An antibody Fv against a LuxR-related transcriptional regulator

The starting design was an antibody Fv that sat against the C-terminal helices of a LuxR C-terminal-related transcriptional regulator from Actinomycetes and also touched its N-terminal tail. All structures and binding effects here were computed rather than measured, and may be mistaken.

Target: MSTNSRTASLDAPALSPRERQIMIEWILSDRKSDVCGKLHIAPGTMNSHLSRIREKYDRVGRPAPTKAALLARALQDGYLDLHQL

Starting design: VH: EVQLVESGPALVKPTQTLTLTCSFSGFSLSTSIIIISWIRQPPGKALEWLALILMVGDAEYITYSSSLKTRLTISKDTSKSQVVLTMTNMDPVDTATYYCARMSKLGGDRGLVLDLWGRGTLVTVSS VL: QPVLTQPPSASGTPGQRVTISCSGSSSNIGFSGVSWYQQVPGTAPKLLIYGNNNRPSGVPDRFSGSKSATSASLAISGLQSEDEADYYCAANSKSPNDFYVFGGGTKLTVL

Backbone model:
């Protein structure tokens, strides 16, 4: 929820709760292995989820090919506050 | 080599819309994050933060000063390496030097700071 | 009505130590680090201190900062005539919903 943003209504990707969790943890982490350890998942599982997240953003016309682009999307969608960086 | 340059009119009339452009150069052309803020300073008075835009490729995130958000719009043109600020319904009290500046994460977890400033452009709103 | 409170002026003589205070709240200084900006008359501000007490390259070590719960201080030791400038504290803020807030500025005069 952006407090002072005047962003137009954006098409939301259809992220599952698990996908949102992995997206947020990846954005806030330096290494994928830290996310894998925290969430108790294998690296292949994490990479599969990240691929699906990117595909879902592509589907709504809001590509997120990098961690930095995912950050911008998370800020737009209210999943993260800019202060958490 | 890294530079920010503000451009826009030196004089506007009351009620007109001000349009300012911040041209930036010397930044990495990779998928890195660029955050530009606008700040103003009335003559002899304090700095006031207006807005920021975070840019990555075609994605952006924008937030405005709460007191001015209804009058401000910020946008980008990444092909020209420019950020544009518009401010509607100008009034003589809006006379100020307007700066664009880069925000960066120099201190890590201790927040963002304005580590590179343009020279500023004085905008006078006639009486 | 800046969110952060600074004294409007300060003064000292060459060689002395001067401090400039900055008072905020739990939603800004108590939440994030403090930065300081120096503005020589007629010029743009420049970053002087970030993350409470870190100096960017080119800033002399006679400039230092400190922070307590909701307040901060800039210290200038060995005061020089070229230190005559306006000084602004700043912080990231969650309330009153502005992302970045400045102090009202302190005009430092070197006598």
């Amino acid at each position: 929820m952006s407090t002072n943003s005047r962003t137009a209504s954006l098409d939301a990707p259809a992220l599952s709760p698990r996908e949102r969790q992995i997206m947020i943890e990846w954005i806030l982490s330096d290494r994928k292995s830290d996310v894998c350890g925290k969430l108790h998942i294998a690296p292949g599982t994490m990479n599969s989820h990240l691929s699906r997240i990117r595909e879902k953003y592509d589907r709504v016309g809001r590509p997120a090919p990098t961690k930095a682009a995912l950050l911008a999307r998370a800020l737009q969608d209210g999943y993260l506050d800019l202060h958490q960086l | 080599e890294v530079q920010l340059v503000e451009s826009g009119p030196a004089l506007v009339k009351p009620t007109q819309t001000l349009t300012l452009t911040c041209s930036f150069s010397g930044f990495s052309l990779s998928t890195s994050i660029i955050i530009i803020s606008w700040i103003r300073q009335p003559p002899g008075k304090a700095l006031e933060w207006l807005a920021l835009i975070l840019m990555v490729g075609d994605a952006e995130y924008i937030t405005y000063s709460s007191s001015l958000k209804t009058r401000l719009t910020i946008s980008k043109d990444t092909s020209k390496s420019q950020v544009v600020l518009t401010m509607t319904n100008m009034d003589p009290v809006d006379t100020a030097t307007y700066y664009c500046a880069r925000m960066s994460k120099l201190g890590g977890d201790r927040g963002l700071v304005l580590d590179l400033w343009g020279r500023g452009t004085l905008v006078t709103v006639s009486s | 009505q800046p969110v952060l409170t600074q004294p409007p002026s300060a003064s000292g003589t060459p060689g002395q130590r001067v401090t400039i205070s900055c008072s905020g709240s739990s939603s800004n200084i108590g939440f994030s680090g403090v930065s300081w900006y120096q503005q020589v008359p007629g010029t743009a501000p420049k970053l002087l201190i970030y993350g409470n007490n870190n100096r960017p390259s080119g800033v002399p070590d006679r400039f230092s900062g400190s922070k307590s719960a909701t307040s901060a201080s800039l210290a200038i030791s060995g005061l020089q005539s070229e230190d005559e400038a306006d000084y602004y504290c700043a912080a990231n803020s969650k309330s009153p919903n502005d992302f970045y807030v400045f102090g009202g500025g302190t005009k430092l005069t070197v006598l």

The prefixes H: and L: mark the binder's heavy and light chains, each numbered sequentially, and unprefixed residues are the target's. CDR-H1 and CDR-H2 lay against A68, L75, Q76 and L82, and CDR-H3 reached L82 and the last residue, L85. The light chain met L82, H83 and N4, while the heavy framework ran along T3 to R6. Each design was compared with the best so far, called the working design.

Carrying N to L at position L:97, in CDR-L3, the binder was predicted to bind about as well as the working design, which stayed in place. A backbone hydrogen bond to N4 disappeared and leucine found no lasting contact, so that link to the tail seemed dispensable.

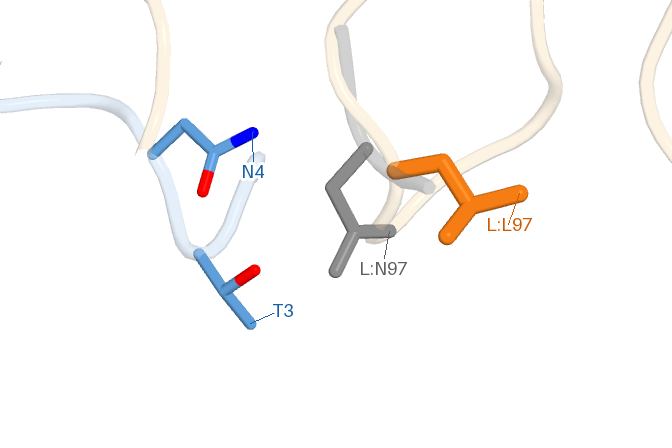
N to L at L:97 near T3 and N4, with the old side chain gray, the new one orange and target residues blue. The close-ups each come from a single predicted structure, whose polar contacts are dashed; only those that persist from model to model count as bonds in the text.

T to S at position H:31 with F to Q at position L:99 was expected to leave the complex about as stable, and was not kept. Neither residue at H:31 held a contact. Glutamine gave up the ring's packing on L82 and H83, and L:S93 lost its hydrogen bond to H83. L:D98 gained packing and a hydrogen bond at L82, perhaps compensating, though it also approached the like-charged D81.

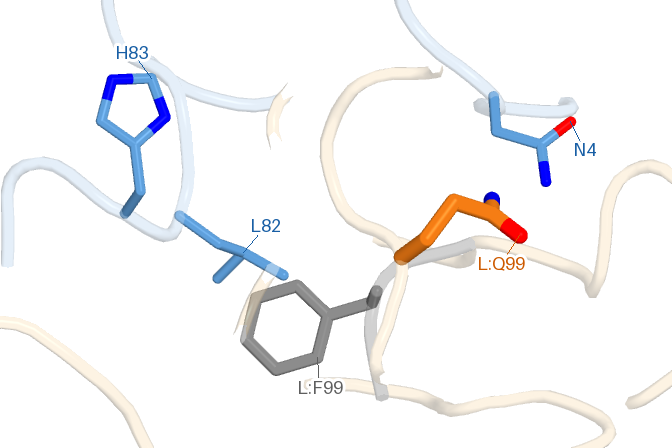
F to Q at L:99, with N4, L82 and H83.

Predicted binding with L to M at position H:54 and N to Q at position L:97 worsened. Leucine in CDR-H2 had only grazed the target, whereas methionine rested on L71 and L75. However, H:I33 left A68, and the bonds from L:97 to N4 and L:S93 to H83 vanished. Both bonds had been lost harmlessly before, so the longer methionine may have disturbed the fit near A68.

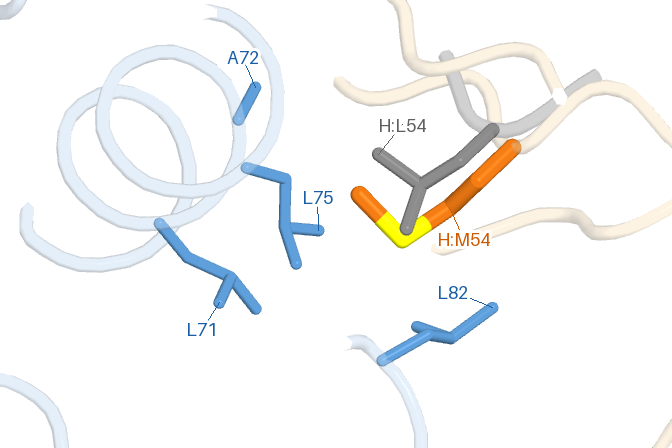
L to M at H:54, with L71, A72, L75 and L82.

The variant with I to R at position H:33, K to H at position L:94 and F to H at position L:99 was computed to lose affinity. Arginine abandoned A68, a small nonpolar surface poorly suited to a charge. L:H94 merely brushed D81, and L:H99 kept L82 but not H83. The binder shifted, gaining hydrogen bonds from H:K105 while losing others to Q76, R6 and H83.

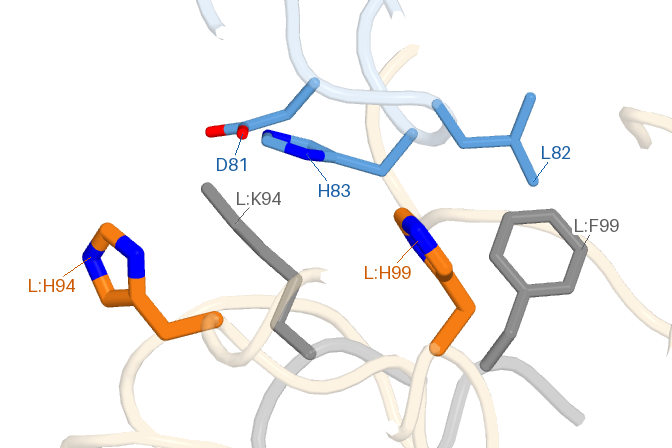
F to H at L:99 and K to H at L:94, with D81, L82 and H83.

For I to V at position H:33, L to Y at position H:54 and Y to R at position H:61, the model gave greatly impaired binding. No reliable pose emerged, leaving no new contacts to read. Replacing the ring that covered L75 and L82 with a charge was one plausible cause, and crowding at H:54 another.

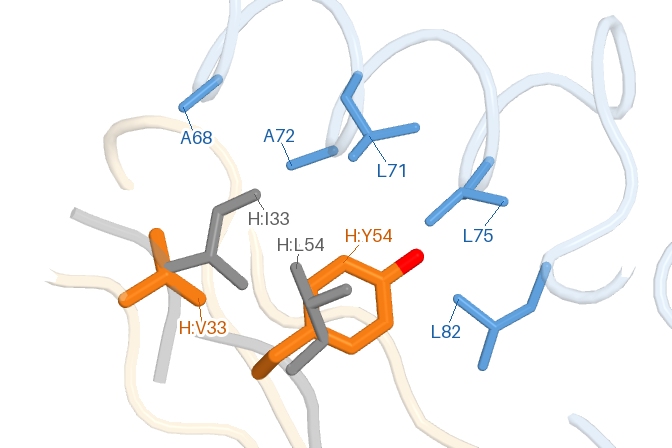
L to Y at H:54 and I to V at H:33, laid onto the earlier pose near A68, L71, A72, L75 and L82.

With L to P at position H:54, K to E at position H:105 and S to R at position L:93, the binder was probably far weaker, and it could not be placed with confidence. Proline may have distorted CDR-H2, and glutamate reversed the charge of a lysine that had hydrogen-bonded to the L85 backbone. The effects could not be separated.

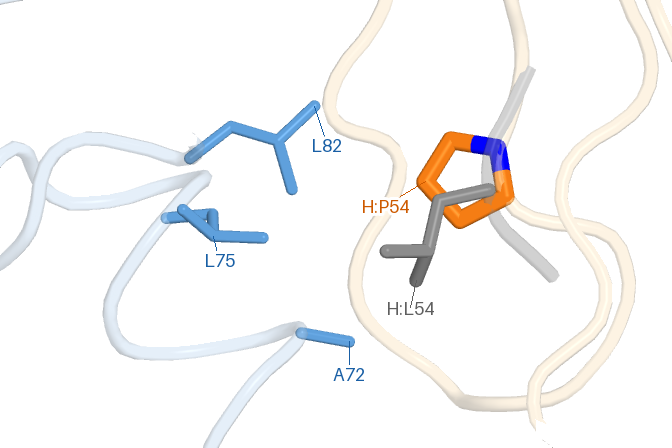
L to P at H:54, laid onto the earlier pose near A72, L75 and L82.

L to K at position H:54, V to P at position H:56 and F to W at position L:99 were expected to weaken the complex greatly. The pose was again uncertain. Lysine would have put a charge beside nonpolar A72, L75 and L82, although proline at the A68 contact or the bulkier tryptophan could also have been responsible.

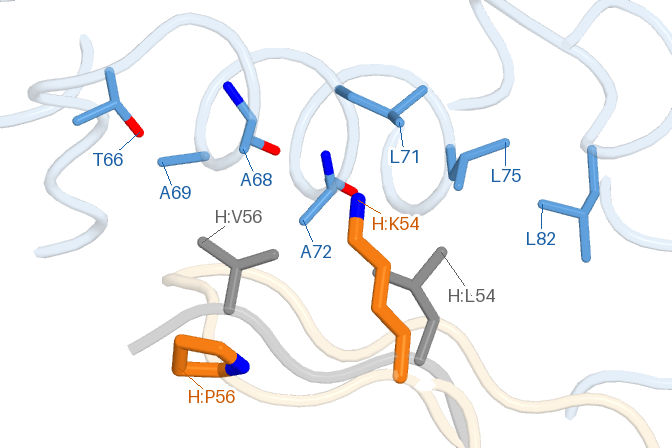
L to K at H:54 and V to P at H:56, laid onto the earlier pose near A68, A72, L75 and L82.

Modelled binding with I to F at position H:33 and Y to H at position H:61 held, and the working design stayed. Phenylalanine lay on L71 instead of A68, while the smaller histidine ring retained L75 but let go of L82. New packing of H:L54 on A72 may have helped balance the exchange.

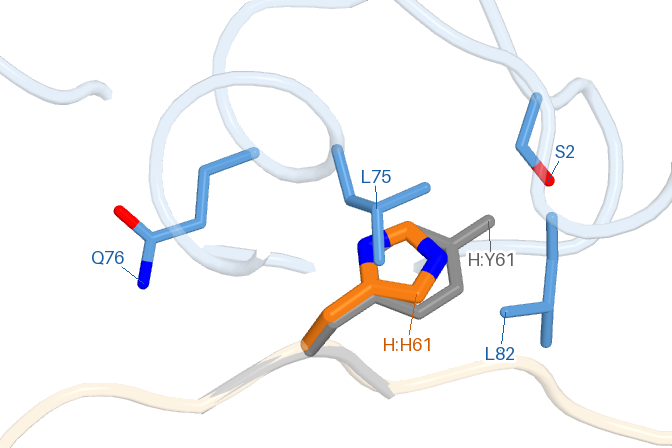
Y to H at H:61, with L75, Q76 and L82.

The variant with V to T at position H:56 and F to P at position L:99 was predicted to gain affinity, and became the working design. Threonine, shaped like valine but more polar, touched A69 as well as A68. Proline kept L82, gave up H83 and may have stiffened CDR-L3. The L:S93 bond went, but H:D58 now rested on P65, H:Y61 on Q76 and L:N97 on N4. Either change could have driven the gain.

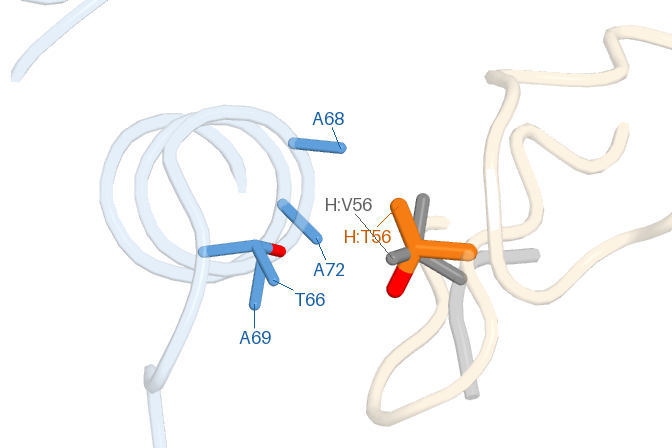
V to T at H:56, with T66, A68, A69 and A72.

The prediction for K to F at position H:105, D to W at position H:109 and D to T at position L:98 was severely impaired binding. Phenylalanine still lay against L85 but could not supply lysine's hydrogen bond, and the other new residues made no lasting contact. The binder moved, and L:N97 left N4.

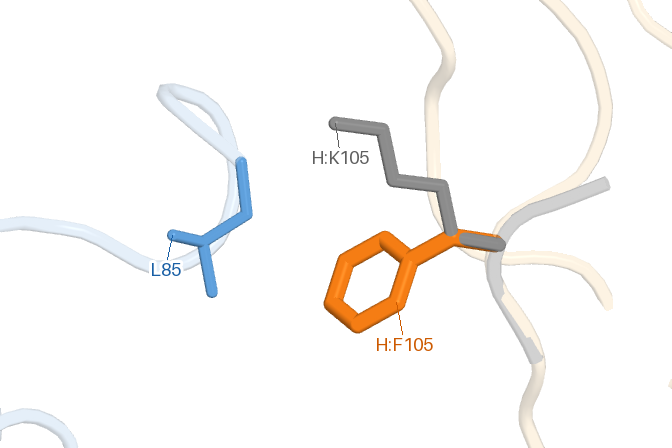
K to F at H:105, with L85.

Carrying Y to W at position H:61 and P to R at position L:99, the binder was computed to be weaker. Tryptophan covered the same residues as tyrosine. Arginine traded packing on L82 for a salt bridge with D81, and L:K94 came off H83. An exposed salt bridge competes with water, and may not have repaid those losses.

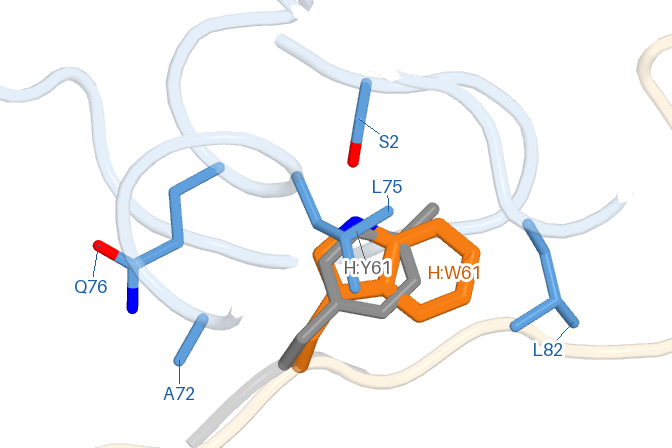
Y to W at H:61, with L75, Q76 and L82.

A to V at position H:59 was expected to strengthen the complex, and was carried forward. Alanine had touched only R73, while valine also reached A72, probably filling space along the helix. In CDR-H3, H:R110 settled on L85 and H:G111 formed a backbone-to-backbone hydrogen bond with it. The H:K105 hydrogen bond and the H:D58 contact with P65 were lost.

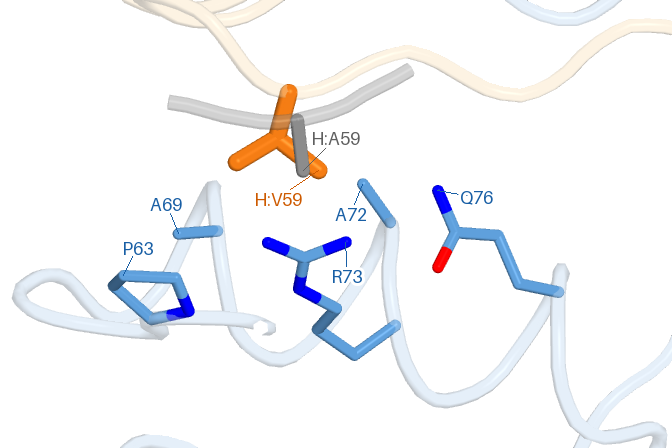
A to V at H:59, with A69, A72 and R73.

Predicted binding with Y to S at position H:61 worsened. Tyrosine had spanned L75, Q76 and L82, whereas serine reached only L75. Histidine had been tolerated with similarly reduced reach, albeit alongside another change, so the bulk of a ring seemed to matter here.

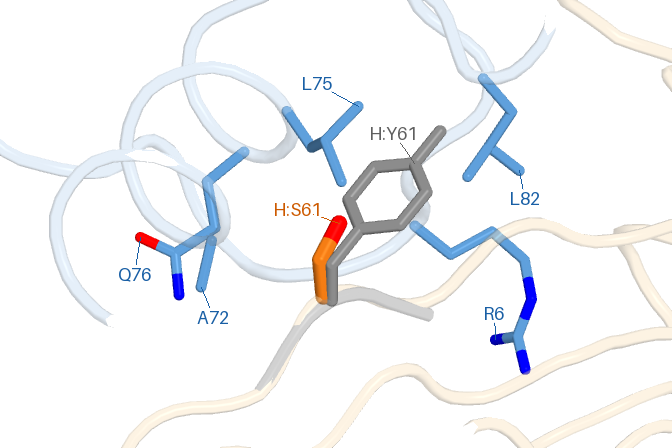
Y to S at H:61, with L75, Q76 and L82.

The variant with S to K at position H:32 and V to L at position H:59 was modelled as keeping about the same affinity, and was not adopted. Lysine, like serine, only skimmed A68. Leucine added A69 to valine's contacts, but H:R110 slipped off L85, so the extra bulk brought no evident net benefit.

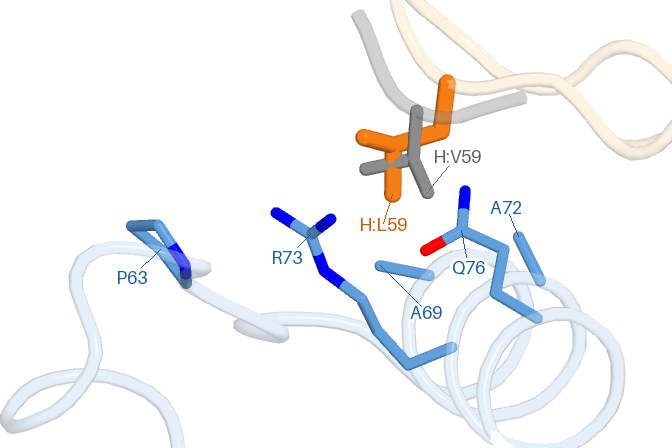
V to L at H:59, with A69, A72 and R73.

For D to E at position H:58, E to D at position H:60 and F to I at position L:31, the model gave improved binding, and this became the working design. The longer glutamate reached P65, which aspartate no longer touched. H:D60 kept the backbone hydrogen bond to Q76, and isoleucine replaced the ring against H83. The pose shifted, bringing H:V59 onto A69, L:N92 onto H83 and L:S95 into hydrogen bonding with D81, while H:R110 left L85. No single change could be credited.

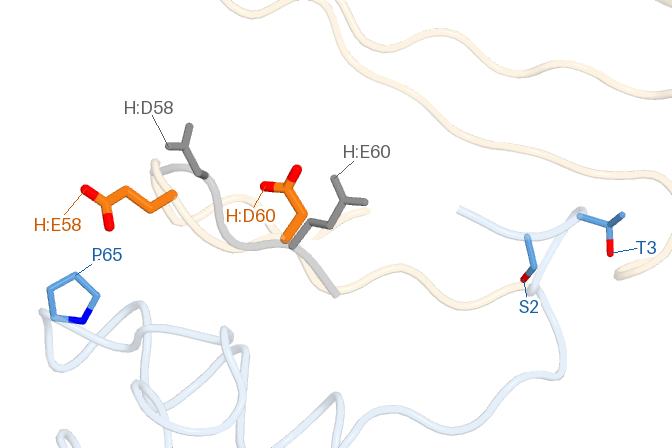
E to D at H:60 and D to E at H:58, with S2, T3 and P65.

With K to R at position H:105, I to F at position L:31 and S to N at position L:95, the binder was probably weaker. Arginine kept the charge but scarcely reached L85, and H:R110 moved from Q84 to L85. The restored phenylalanine still met H83. Asparagine lost serine's hydrogen bonds to D81, a plausible part of the cost.

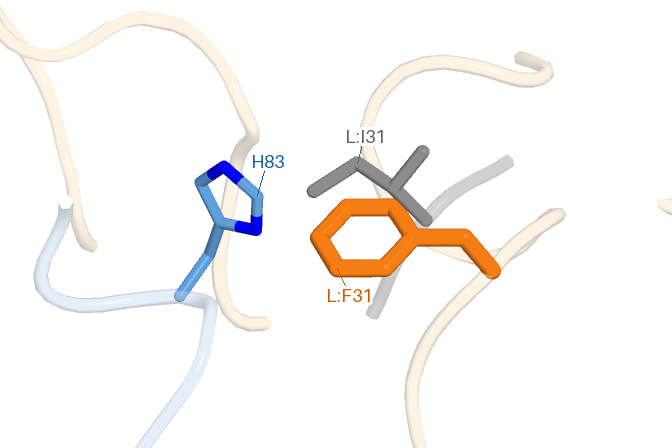
I to F at L:31, with H83.

K to Y at position H:105 was expected to weaken the complex greatly. Tyrosine still lay on L85, but the binder shifted, H:R110 left Q84 and H:G111 lost its backbone bond to L85. A rigid, uncharged ring apparently could not replace lysine beside the target's C-terminus.

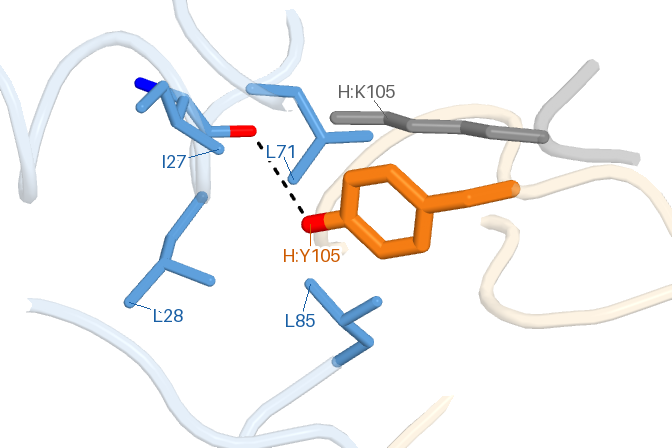
K to Y at H:105, with the old binder laid onto the new pose near I27, L28, L71 and L85.

The best design overall was the last working design, with H:T56, H:E58, H:V59, H:D60, L:I31 and L:P99. It was predicted to bind far better than the start, with a confidently modelled interface.

Final design: VH: EVQLVESGPALVKPTQTLTLTCSFSGFSLSTSIIIISWIRQPPGKALEWLALILMTGEVDYITYSSSLKTRLTISKDTSKSQVVLTMTNMDPVDTATYYCARMSKLGGDRGLVLDLWGRGTLVTVSS VL: QPVLTQPPSASGTPGQRVTISCSGSSSNIGISGVSWYQQVPGTAPKLLIYGNNNRPSGVPDRFSGSKSATSASLAISGLQSEDEADYYCAANSKSPNDPYVFGGGTKLTVL

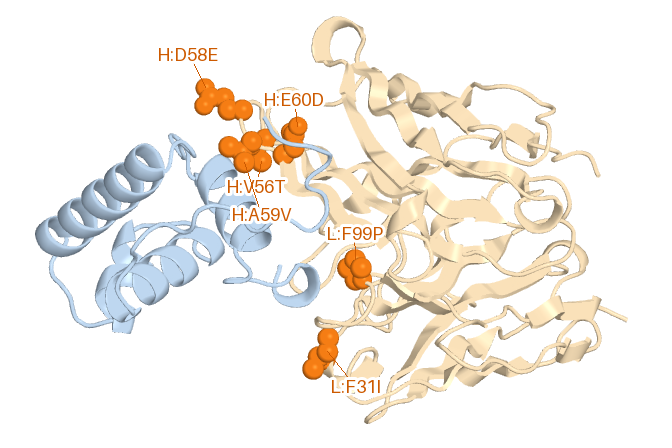
The final complex, with the target pale blue, the binder pale orange and side chains that differ from the start as orange spheres.

The predictions favored close packing along the target's helix from A68 to Q76. That meant a medium nonpolar side chain at H:59 against A72 and R73, and a ring, preferably tyrosine, at H:61 over L75, Q76 and L82. H:I33 and H:T56 covered A68, and the heavy framework held R6. At the C-terminus they favored lysine at H:105, with the H:G111 backbone bonded to L85. Proline at L:99 on L82, isoleucine at L:31 on H83, serine at L:95 bonded to D81 and glutamate at H:58 on P65 were supported only in combination.

The clearest things to avoid were tyrosine at H:105 and serine at H:61, each tested alone. Other replacements of H:K105, any replacement of H:L54, and arginine at H:33, H:61 or L:99 also appeared only in designs predicted to be weaker, though always alongside other changes.